# Side-chain recognition between a nanobody and a glutaredoxin domain

The target is a glutaredoxin domain-containing protein from Marchantia polymorpha: MICSKNSENAVVVYSKSWCPYCGRVKSLFRELGVEFLLIELDNLVEEQEVQEALRRLTRQSTVPNIFIGGKHIGGCDDTMDLHRRGQLMPLLTAAGAKISKS

The starting binder is a nanobody (VHH): QVQLVETGGGLVQPGGSLRLSCTASGFTLSDEIVTWYRQAPGKQRELVAVIMPNPGRTNYTDSVRGRFTISRDNTKNMVYLQMNSLKPEDTAVYYCNVILLDSWGQGTQVTVSS

Predicted starting complex, target first:
């Protein structure tokens, strides 16, 4: 599940629907007009299995857990840091992310 | 400690070519997002090219698109910037960067002068 989602989608956000940090990342991507695949872990029957697979794959056990172009980016702070450094948009474009026009 | 080294800079005539190399010590580049930046005198550092690890998608700033090619050779732990049809406005110090580690090299000078 997670390997195919990460490879088939330019941006994947693993989230929990109640999490404020997940909300910040969703808001940033929506503000930038970036399409992303949202997987709300707390809505999955297989939540524990997906979380363990993510932990094994990335060594990150927290949400949000973000992949761009199949590469594990990290969480909320990592994403915001890329944005502040001006590197998030070039990365999204290189990954083939669909970005709404201005 | 993560270290990056850029090589391959030099003096070249307009229309000429150079290939810049970026190599890493202390880690492998094969699974990293690598970016080339350049900084001309009196200007801000600007993005030149980016390469994703797999499937290796690339992107370029408009001023170099079609002239520069970023690539990687995982067997040599290297990322390259092939610069063709060089122009005087390409004169700058060129830096490679590993985005997620915020790791930079010291840069290599490229000078395009008639």
């Amino acid at each position: 599940m997670i390997c195919s989602k990460n490879s088939e989608n330019a941006v994947v956000v693993y989230s929990k629907s109640w999490c404020p940090y997940c909300g910040r990342v969703k808001s940033l991507f929506r503000e930038l007009g970036v399409e992303f695949l949202l997987i709300e872990l707390d809505n999955l029957v297989e939540e524990q299995e997906v979380q363990e697979a993510l932990r094994r794959l990335t060594r990150q056990s927290t949400v949000p857990n973000i992949f761009i172009g199949g590469k594990h980016i990290g969480g909320c702070d990592d994403t915001m840091d890329l944005h502040r450094r001006g590197q998030l948009m070039p990365l999204l474009t290189a990954a083939g992310a669909k970005i709404s026009k201005s | 400690q993560v270290q990056l080294v850029e090589t391959g800079g030099g003096l070249v005539q307009p229309g000429g070519s150079l290939r810049l190399s970026c190599t890493a010590s202390g880690f492998t580049l094969s699974d990293e997002i690598v970016t080339w930046y350049r900084q001309a005198p009196g200007k801000q550092r600007e993005l030149v090219a980016v390469i994703m690890p797999n499937p290796g998608r690339t992107n370029y700033t408009d001023s170099v698109r079609g002239r520069f090619t970023i690539s990687r050779d995982n067997t040599k732990n290297m990322v390259y910037l092939q610069m063709n049809s060089l122009k005087p406005e390409d004169t700058a110090v060129y830096y490679c960067n590993v985005i997620l580690l915020d790791s930079w090299g010291q840069g290599t000078q490229v000078t395009v002068s008639s």

The site spans the target's strand residues Lys71 and Ile73, the loop at Gly69, and a helical surface from Leu82 to Ala95. At the outset, the binder's CDR1 meets Lys71, CDR2 lies over Ala94 and Ala95, and CDR3 reaches Leu82, Arg85 and Gln87. Framework residues Tyr37 and Leu47 contact the target's Gln87 and Pro90, respectively. Nanobody numbering is sequential along the chain.

All structures and binding outcomes here are computed predictions, not measurements. Each variant is built on the best design so far, the parent sequence, and succeeds it only if predicted to bind better.

(1) Modelling Thr58Tyr + Asp102Asn suggests essentially unchanged binding. In CDR3, Asp102 forms a salt bridge with the target's Arg85; neutral Asn102 substitutes a hydrogen bond and still lies against it. CDR2 position 58 goes from grazing the target's Ala94 to making no consistent contact, and binder Glu32 loses its salt bridge to Lys71. A negative charge at 102 appears dispensable.

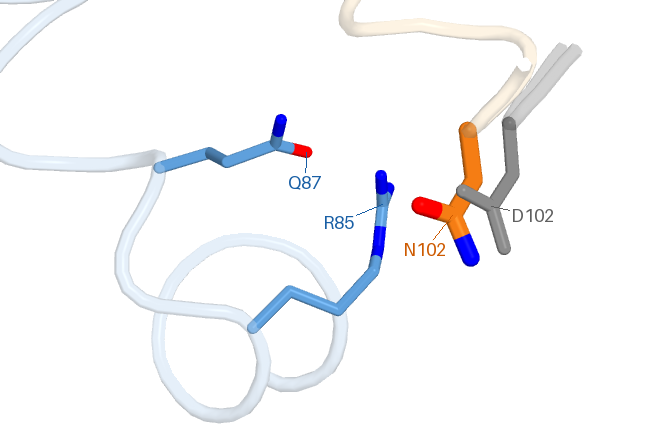
Asp102Asn beside Arg85 and Gln87, with the old side chain gray, the new one orange and target residues blue. The close-ups each come from a single predicted structure, whose polar contacts are dashed; only those that persist from model to model count as bonds in the text.

(2) For Val50Asn + Asp102Glu, the predicted consequence is poorer binding. The model cannot place this variant reliably, so its contacts are unknown. In the parent, CDR2 Val50 rests on the target's Ala94, whose methyl group offers an amide no hydrogen-bonding partner. That mismatch may be responsible, although the longer acid at 102 could also fit Arg85 less well.

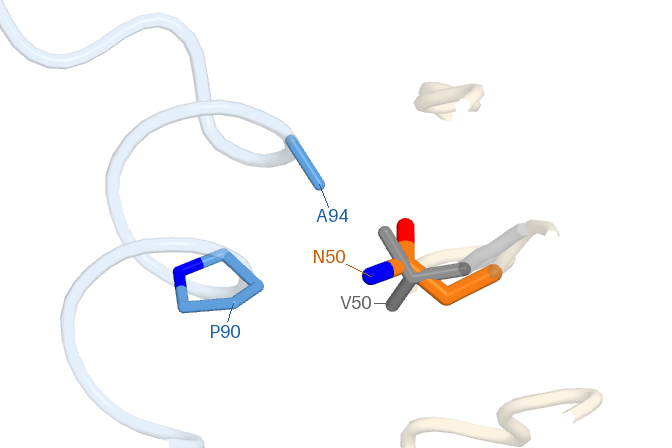
Val50Asn laid onto the parent's pose, near target Pro90 and Ala94.

(3) Against the parent sequence, Thr58Tyr + Asn59Ser + Ile99Val likely binds far better. Tyr58 remains marginal, while the smaller Ser59 keeps the contact with target Thr93 and Ala94. In CDR3, Val99 gives up target Leu82 but retains Gln87 and a backbone hydrogen bond to Arg85. Binder Val50 now also reaches Pro90. Smaller side chains may let the surfaces settle together, though no single replacement can be credited. All three are carried forward.

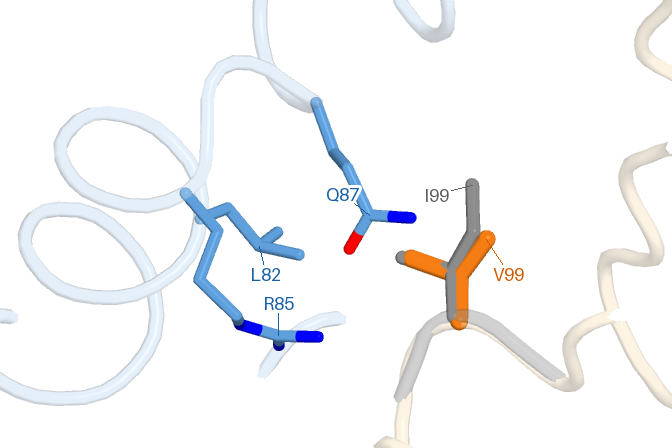
Ile99Val with target Leu82, Arg85 and Gln87.

(4) Evaluating Glu32Tyr + Asp102Thr points to much weaker predicted binding. No dependable complex emerges. The pair removes an acid near each of two positive target residues, Lys71 and Arg85. CDR1 Glu32 only brushes Lys71 in this parent, so the bulk of tyrosine, or the short reach of threonine toward Arg85, may matter as much as charge.

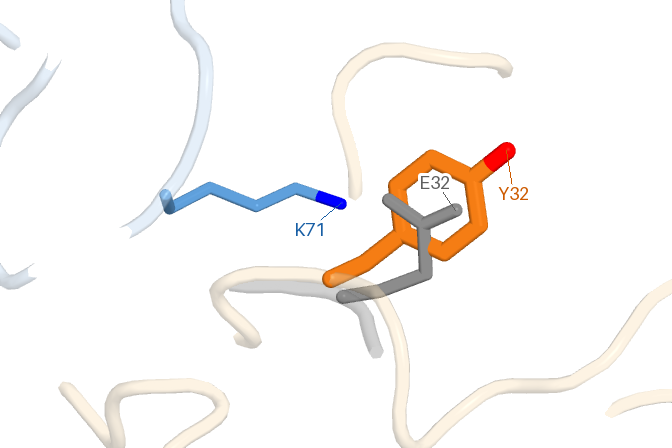
Glu32Tyr superimposed on the parent's pose, next to target Lys71.

(5) With Pro53Ser + Val99Leu, binding is predicted to worsen greatly. Leu99 touches the target's Leu82, Gln87 and Leu91, but the backbone hydrogen bond to Arg85 disappears. Ser53 loses proline's faint contact with target Lys71 and may loosen CDR2. Additional nonpolar contact apparently fails to offset these changes.

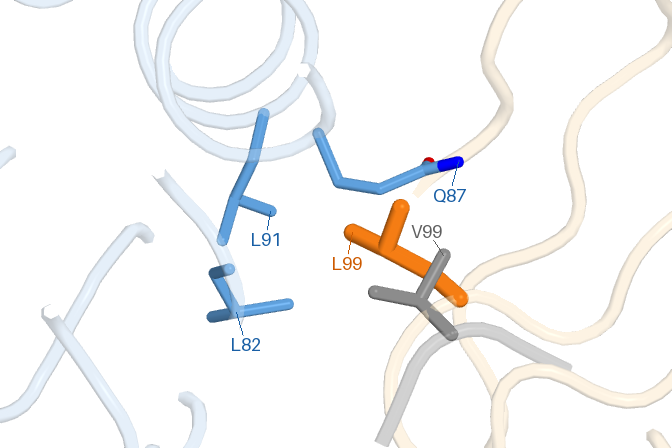
Val99Leu among target Leu82, Gln87 and Leu91.

(6) Relative to the parent, Met52Val + Ser59Arg likely loses heavily on binding. Its position on the target is uncertain. The parent's flexible Met52 spreads across target Gly69, Leu91, Ala94 and Ala95, a span valine probably cannot cover. Arginine also brings bulk and charge to the place where serine meets Thr93 and Ala94.

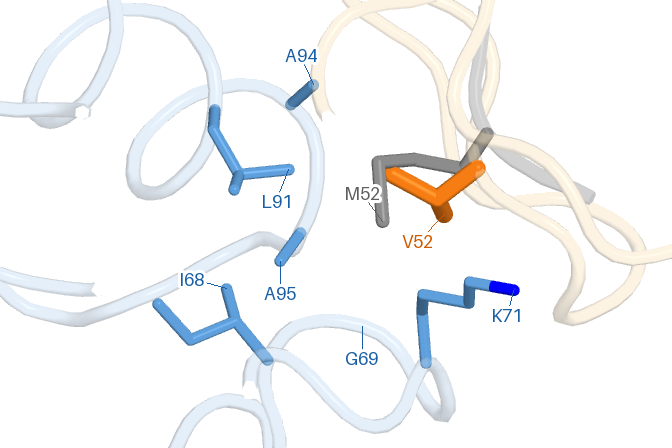
Met52Val with target Ile68, Gly69, Lys71, Leu91, Ala94 and Ala95.

(7) Modelling Met52Leu + Tyr58Trp suggests that binding holds about level. Leu52 loses target Gly69 but preserves the nonpolar contacts with Leu91, Ala94 and Ala95, and binder Arg57 gains a hydrogen bond to the Ala95 backbone. Trp58, like tyrosine, scarcely meets the target. Leucine seems an adequate substitute for methionine, but the parent stays.

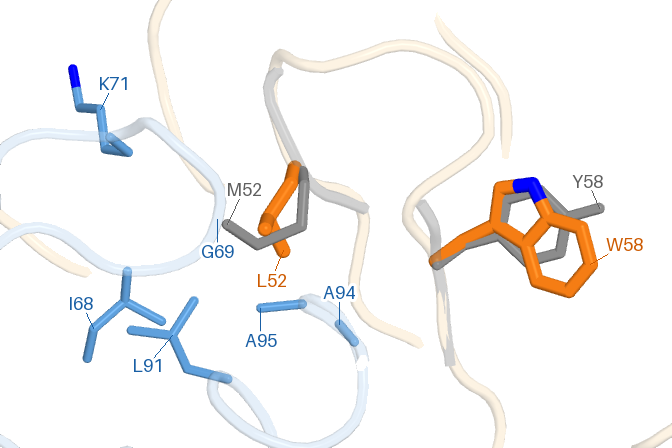
Met52Leu + Tyr58Trp with target Ile68, Gly69, Lys71, Leu91, Ala94 and Ala95.

(8) For Ile33Leu + Thr35Gly + Asn54Glu, the computed result is much poorer binding. In CDR1, Leu33 keeps isoleucine's partners, target Lys71 and Leu91, while Gly35 loses a light touch on Gln87. Glu54 in CDR2 only skims target Ser7, Gly69 and Gly70. Binder Val50 leaves Ala94 and Met52 leaves Leu91, so disturbed nonpolar packing may outweigh a new salt bridge from binder Asp31 to Lys71.

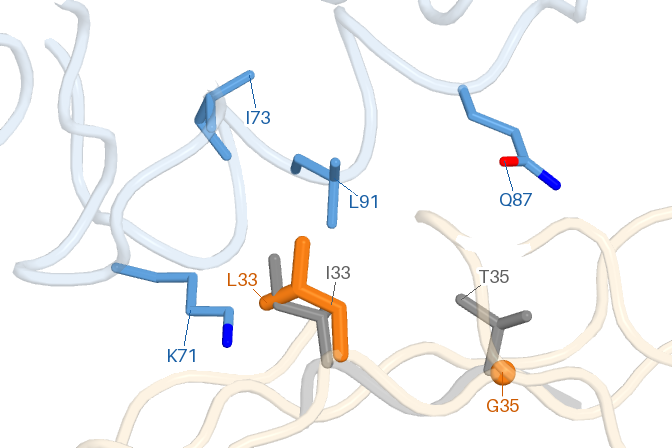
Ile33Leu + Thr35Gly with target Lys71, Ile73, Gln87 and Leu91.

(9) Compared with the parent, Val99Ala + Asp102Leu likely binds far more weakly. The model finds no trustworthy arrangement. Alanine offers less surface to the target's Gln87, and leucine can form neither a salt bridge nor a side-chain hydrogen bond with Arg85. Either change could undermine CDR3.

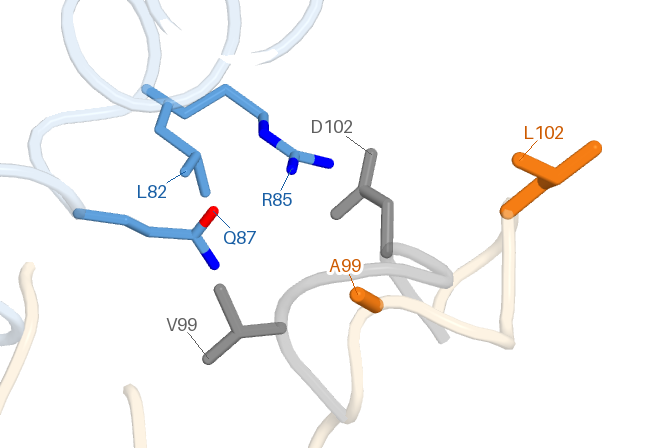
Val99Ala + Asp102Leu near target Leu82, Arg85 and Gln87.

(10) Modelling Ser59Asn + Val99Leu indicates a large loss of binding. The complex is too uncertain to interpret. Both replacements enlarge side chains that shrank in variant 3, one facing target Thr93 and Ala94, the other Gln87. Leu99 has now appeared in two poor variants, though never alone.

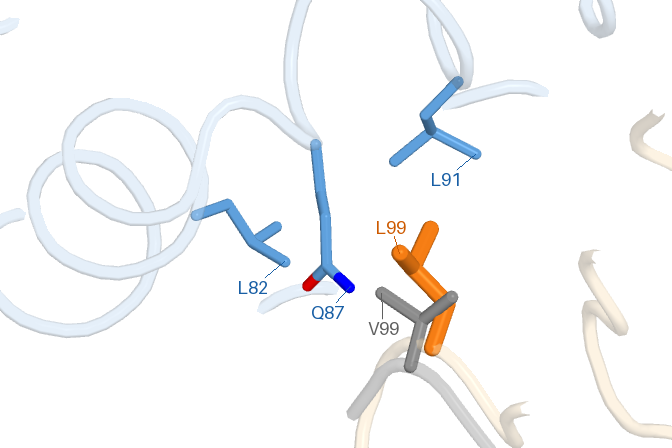
Val99Leu beside target Leu82, Gln87 and Leu91.

(11) With Tyr58Thr + Leu100Gly, predicted binding falls sharply. No reliable placement results. The parent's Leu100, in CDR3, fills a nonpolar patch formed by target Ile73, Leu82 and the hydrocarbon stem of Lys71. Glycine would leave it uncovered and make the loop more flexible, a likelier cause than the reversion at peripheral position 58.

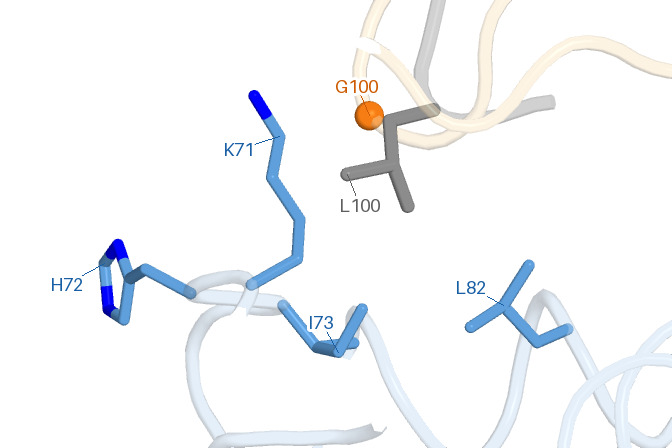
Leu100Gly with target Lys71, His72, Ile73 and Leu82.

(12) Against the parent sequence, Asn97Thr + Leu100Gln is expected to bind much less well. This variant also lacks a credible pose. Threonine may be too short to reproduce the hydrogen bond from CDR3 Asn97 to target Gln87, while glutamine would press a polar amide against Ile73 and Leu82.

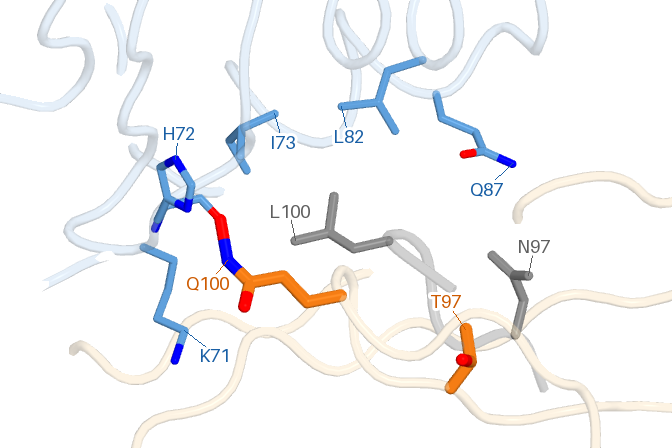
Asn97Thr + Leu100Gln with target Lys71, His72, Ile73, Leu82 and Gln87.

(13) Modelling Glu32Leu + Ser59Gly suggests far poorer binding. The contacts cannot be read with confidence. Leucine removes a negative charge near the target's Lys71, and glycine removes the small side chain resting on Thr93 and Ala94. Their contributions cannot be separated here.

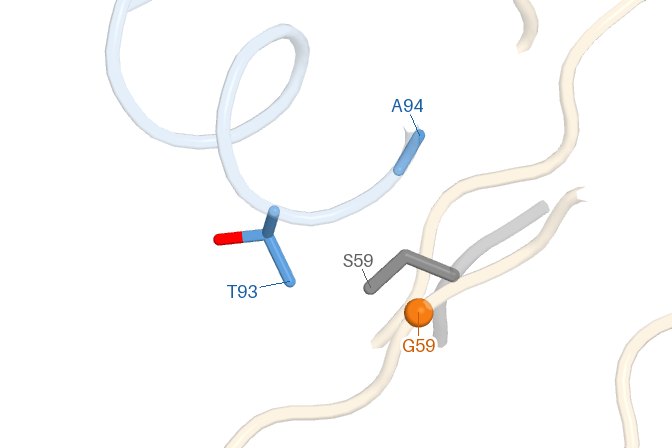
Ser59Gly opposite target Thr93 and Ala94.

(14) For Ser59Ala + Asn97His + Leu100Val, the prediction is a steep decline in binding. Ala59 retains target Thr93 and Ala94, and His97 still hydrogen-bonds to Gln87. Val100, however, reaches only Lys71, abandoning Ile73 and Leu82, and neighbouring Val99 loses its backbone bond to target Arg85. The shortened side chain at 100 is the most plausible cause.

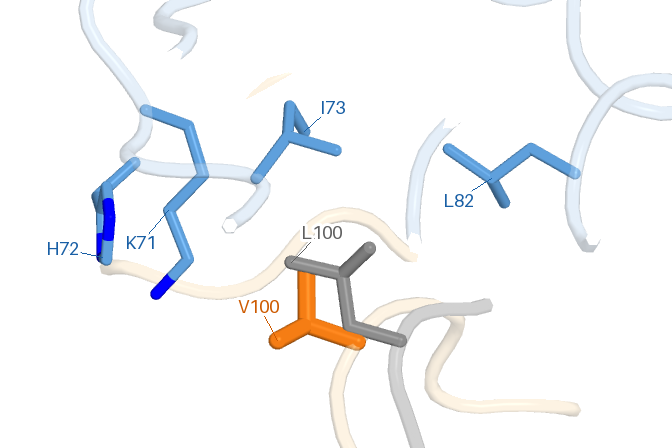
Leu100Val beside target Lys71, His72, Ile73 and Leu82.

(15) Relative to the parent, Tyr58Phe + Ser59Gly likely suffers a large loss in binding. Phe58 is as peripheral as tyrosine. Gly59 loses target Thr93 and only grazes Ala94, while binder Val50 slips off Pro90. Together with variant 13, this suggests that position 59 needs some side chain.

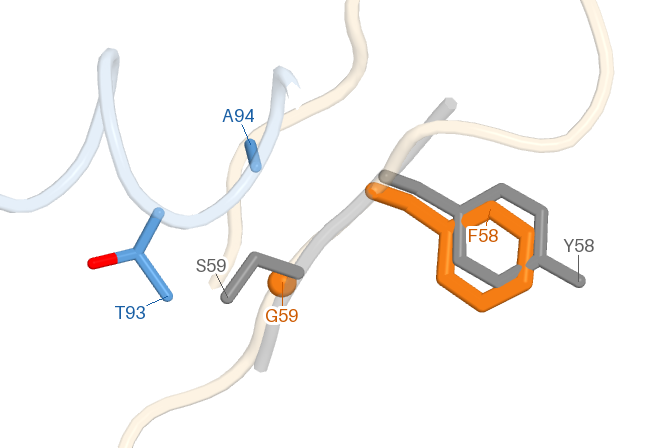
Tyr58Phe + Ser59Gly near target Thr93 and Ala94.

(16) Modelling Arg57Val + Asp102Asn suggests improved binding. In CDR2, Arg57 lies against target Ala95, whereas valine only brushes Ala94 and Ala95. Asn102 again trades the Arg85 salt bridge for a hydrogen bond. Binder Pro53 gains packing on Lys71 and Val99 on Leu91, but Met52 loses Gly69, Leu91 and Ala94. These mixed changes do not clearly explain the gain. Both replacements enter the parent sequence.

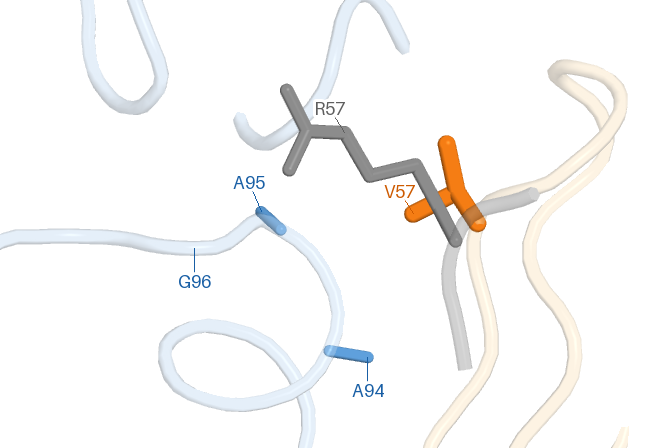
Arg57Val with target Ala94, Ala95 and Gly96.

(17) With Val57Leu + Tyr58Phe, predicted binding improves. The longer Leu57 settles against target Gly69 and Ala95, small nonpolar residues that suit a hydrocarbon partner, and binder Met52 recovers Ala94. Phe58 still makes little contact, so leucine is the likelier contributor, although it is not tested alone. Both are carried forward.

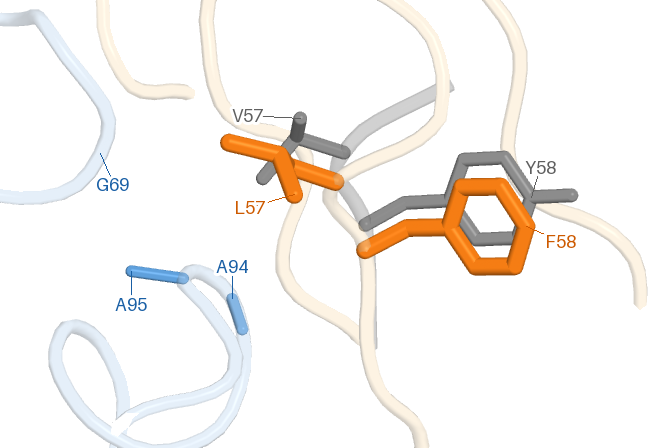
Val57Leu + Tyr58Phe with target Gly69, Ala94 and Ala95.

(18) Against the parent sequence, Leu57Arg + Val99Ile likely binds far worse. Both restore starting residues. Arg57 keeps target Ala95 but loses Gly69; Ile99 keeps Gln87 and the backbone bond to Arg85 but loses Leu91. Binder Leu100 also leaves Leu82, suggesting that one extra methyl group at 99 may disturb its neighbour, though arginine could share the responsibility.

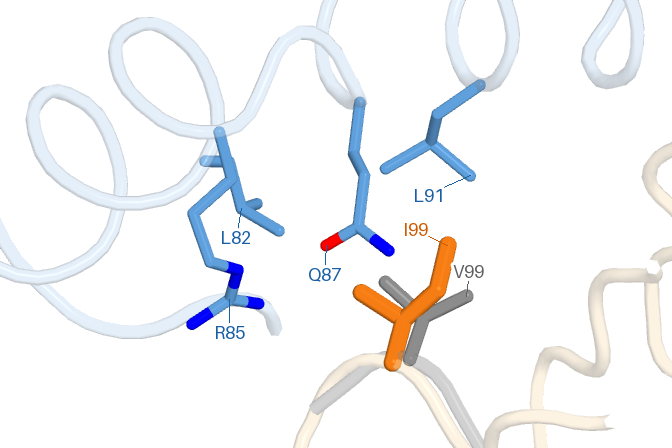
Val99Ile among target Leu82, Arg85, Gln87 and Leu91.

(19) Modelling Ser59Arg + Asn97Gly points to much weaker binding. Arg59 still contacts the target's Thr93 and Ala94, but Gly97 has no side chain to hydrogen-bond with Gln87. The missing bond is the clearest change, although arginine at 59 also accompanies the poor result of variant 6.

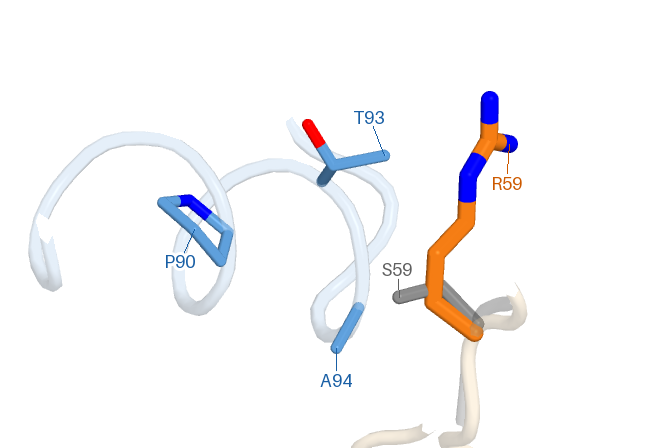
Ser59Arg beside target Pro90, Thr93 and Ala94.

The best design overall is variant 17, which carries Arg57Leu + Thr58Phe + Asn59Ser + Ile99Val + Asp102Asn relative to the start. It is predicted to bind far better than the starting nanobody, through a confidently modelled interface.

Its sequence is: QVQLVETGGGLVQPGGSLRLSCTASGFTLSDEIVTWYRQAPGKQRELVAVIMPNPGLFSYTDSVRGRFTISRDNTKNMVYLQMNSLKPEDTAVYYCNVVLLNSWGQGTQVTVSS

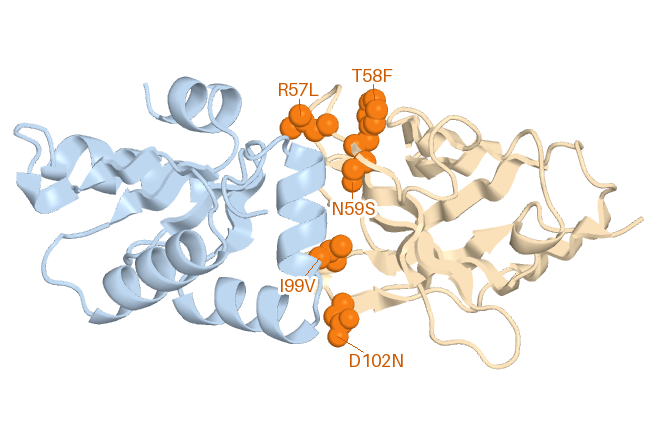
The whole final complex, with the target pale blue, the binder pale orange and side chains that differ from the start as orange spheres.

For this target, the predictions favor closely sized nonpolar side chains supported by a few hydrogen bonds. In CDR3, they favor leucine at 100 to cover target Lys71, Ile73 and Leu82, and valine at 99 to meet Gln87 and Leu91 while its backbone bonds to Arg85. Binder Asn97 and Tyr37 supply hydrogen bonds to Gln87. Position 102 suits a polar partner for Arg85, and asparagine serves without a charge.

Across the target's surface from Pro90 to Ala95, the favored binder residues are valine at 50, methionine or leucine at 52, leucine at 57 and serine at 59. Position 58 lies at the margin and accommodates several aromatic rings. Binder Asp31, Ile33 and Pro53 surround the target's Lys71, and Asn54 bonds to the Gly69 backbone.

The predictions disfavor shrinking Leu100 or making it polar, moving away from valine at 99, placing glycine or arginine at 59, removing the side chain at 97, and placing an amide at 50. Because every variant combines replacements, these preferences are inferences, strongest where several variants agree.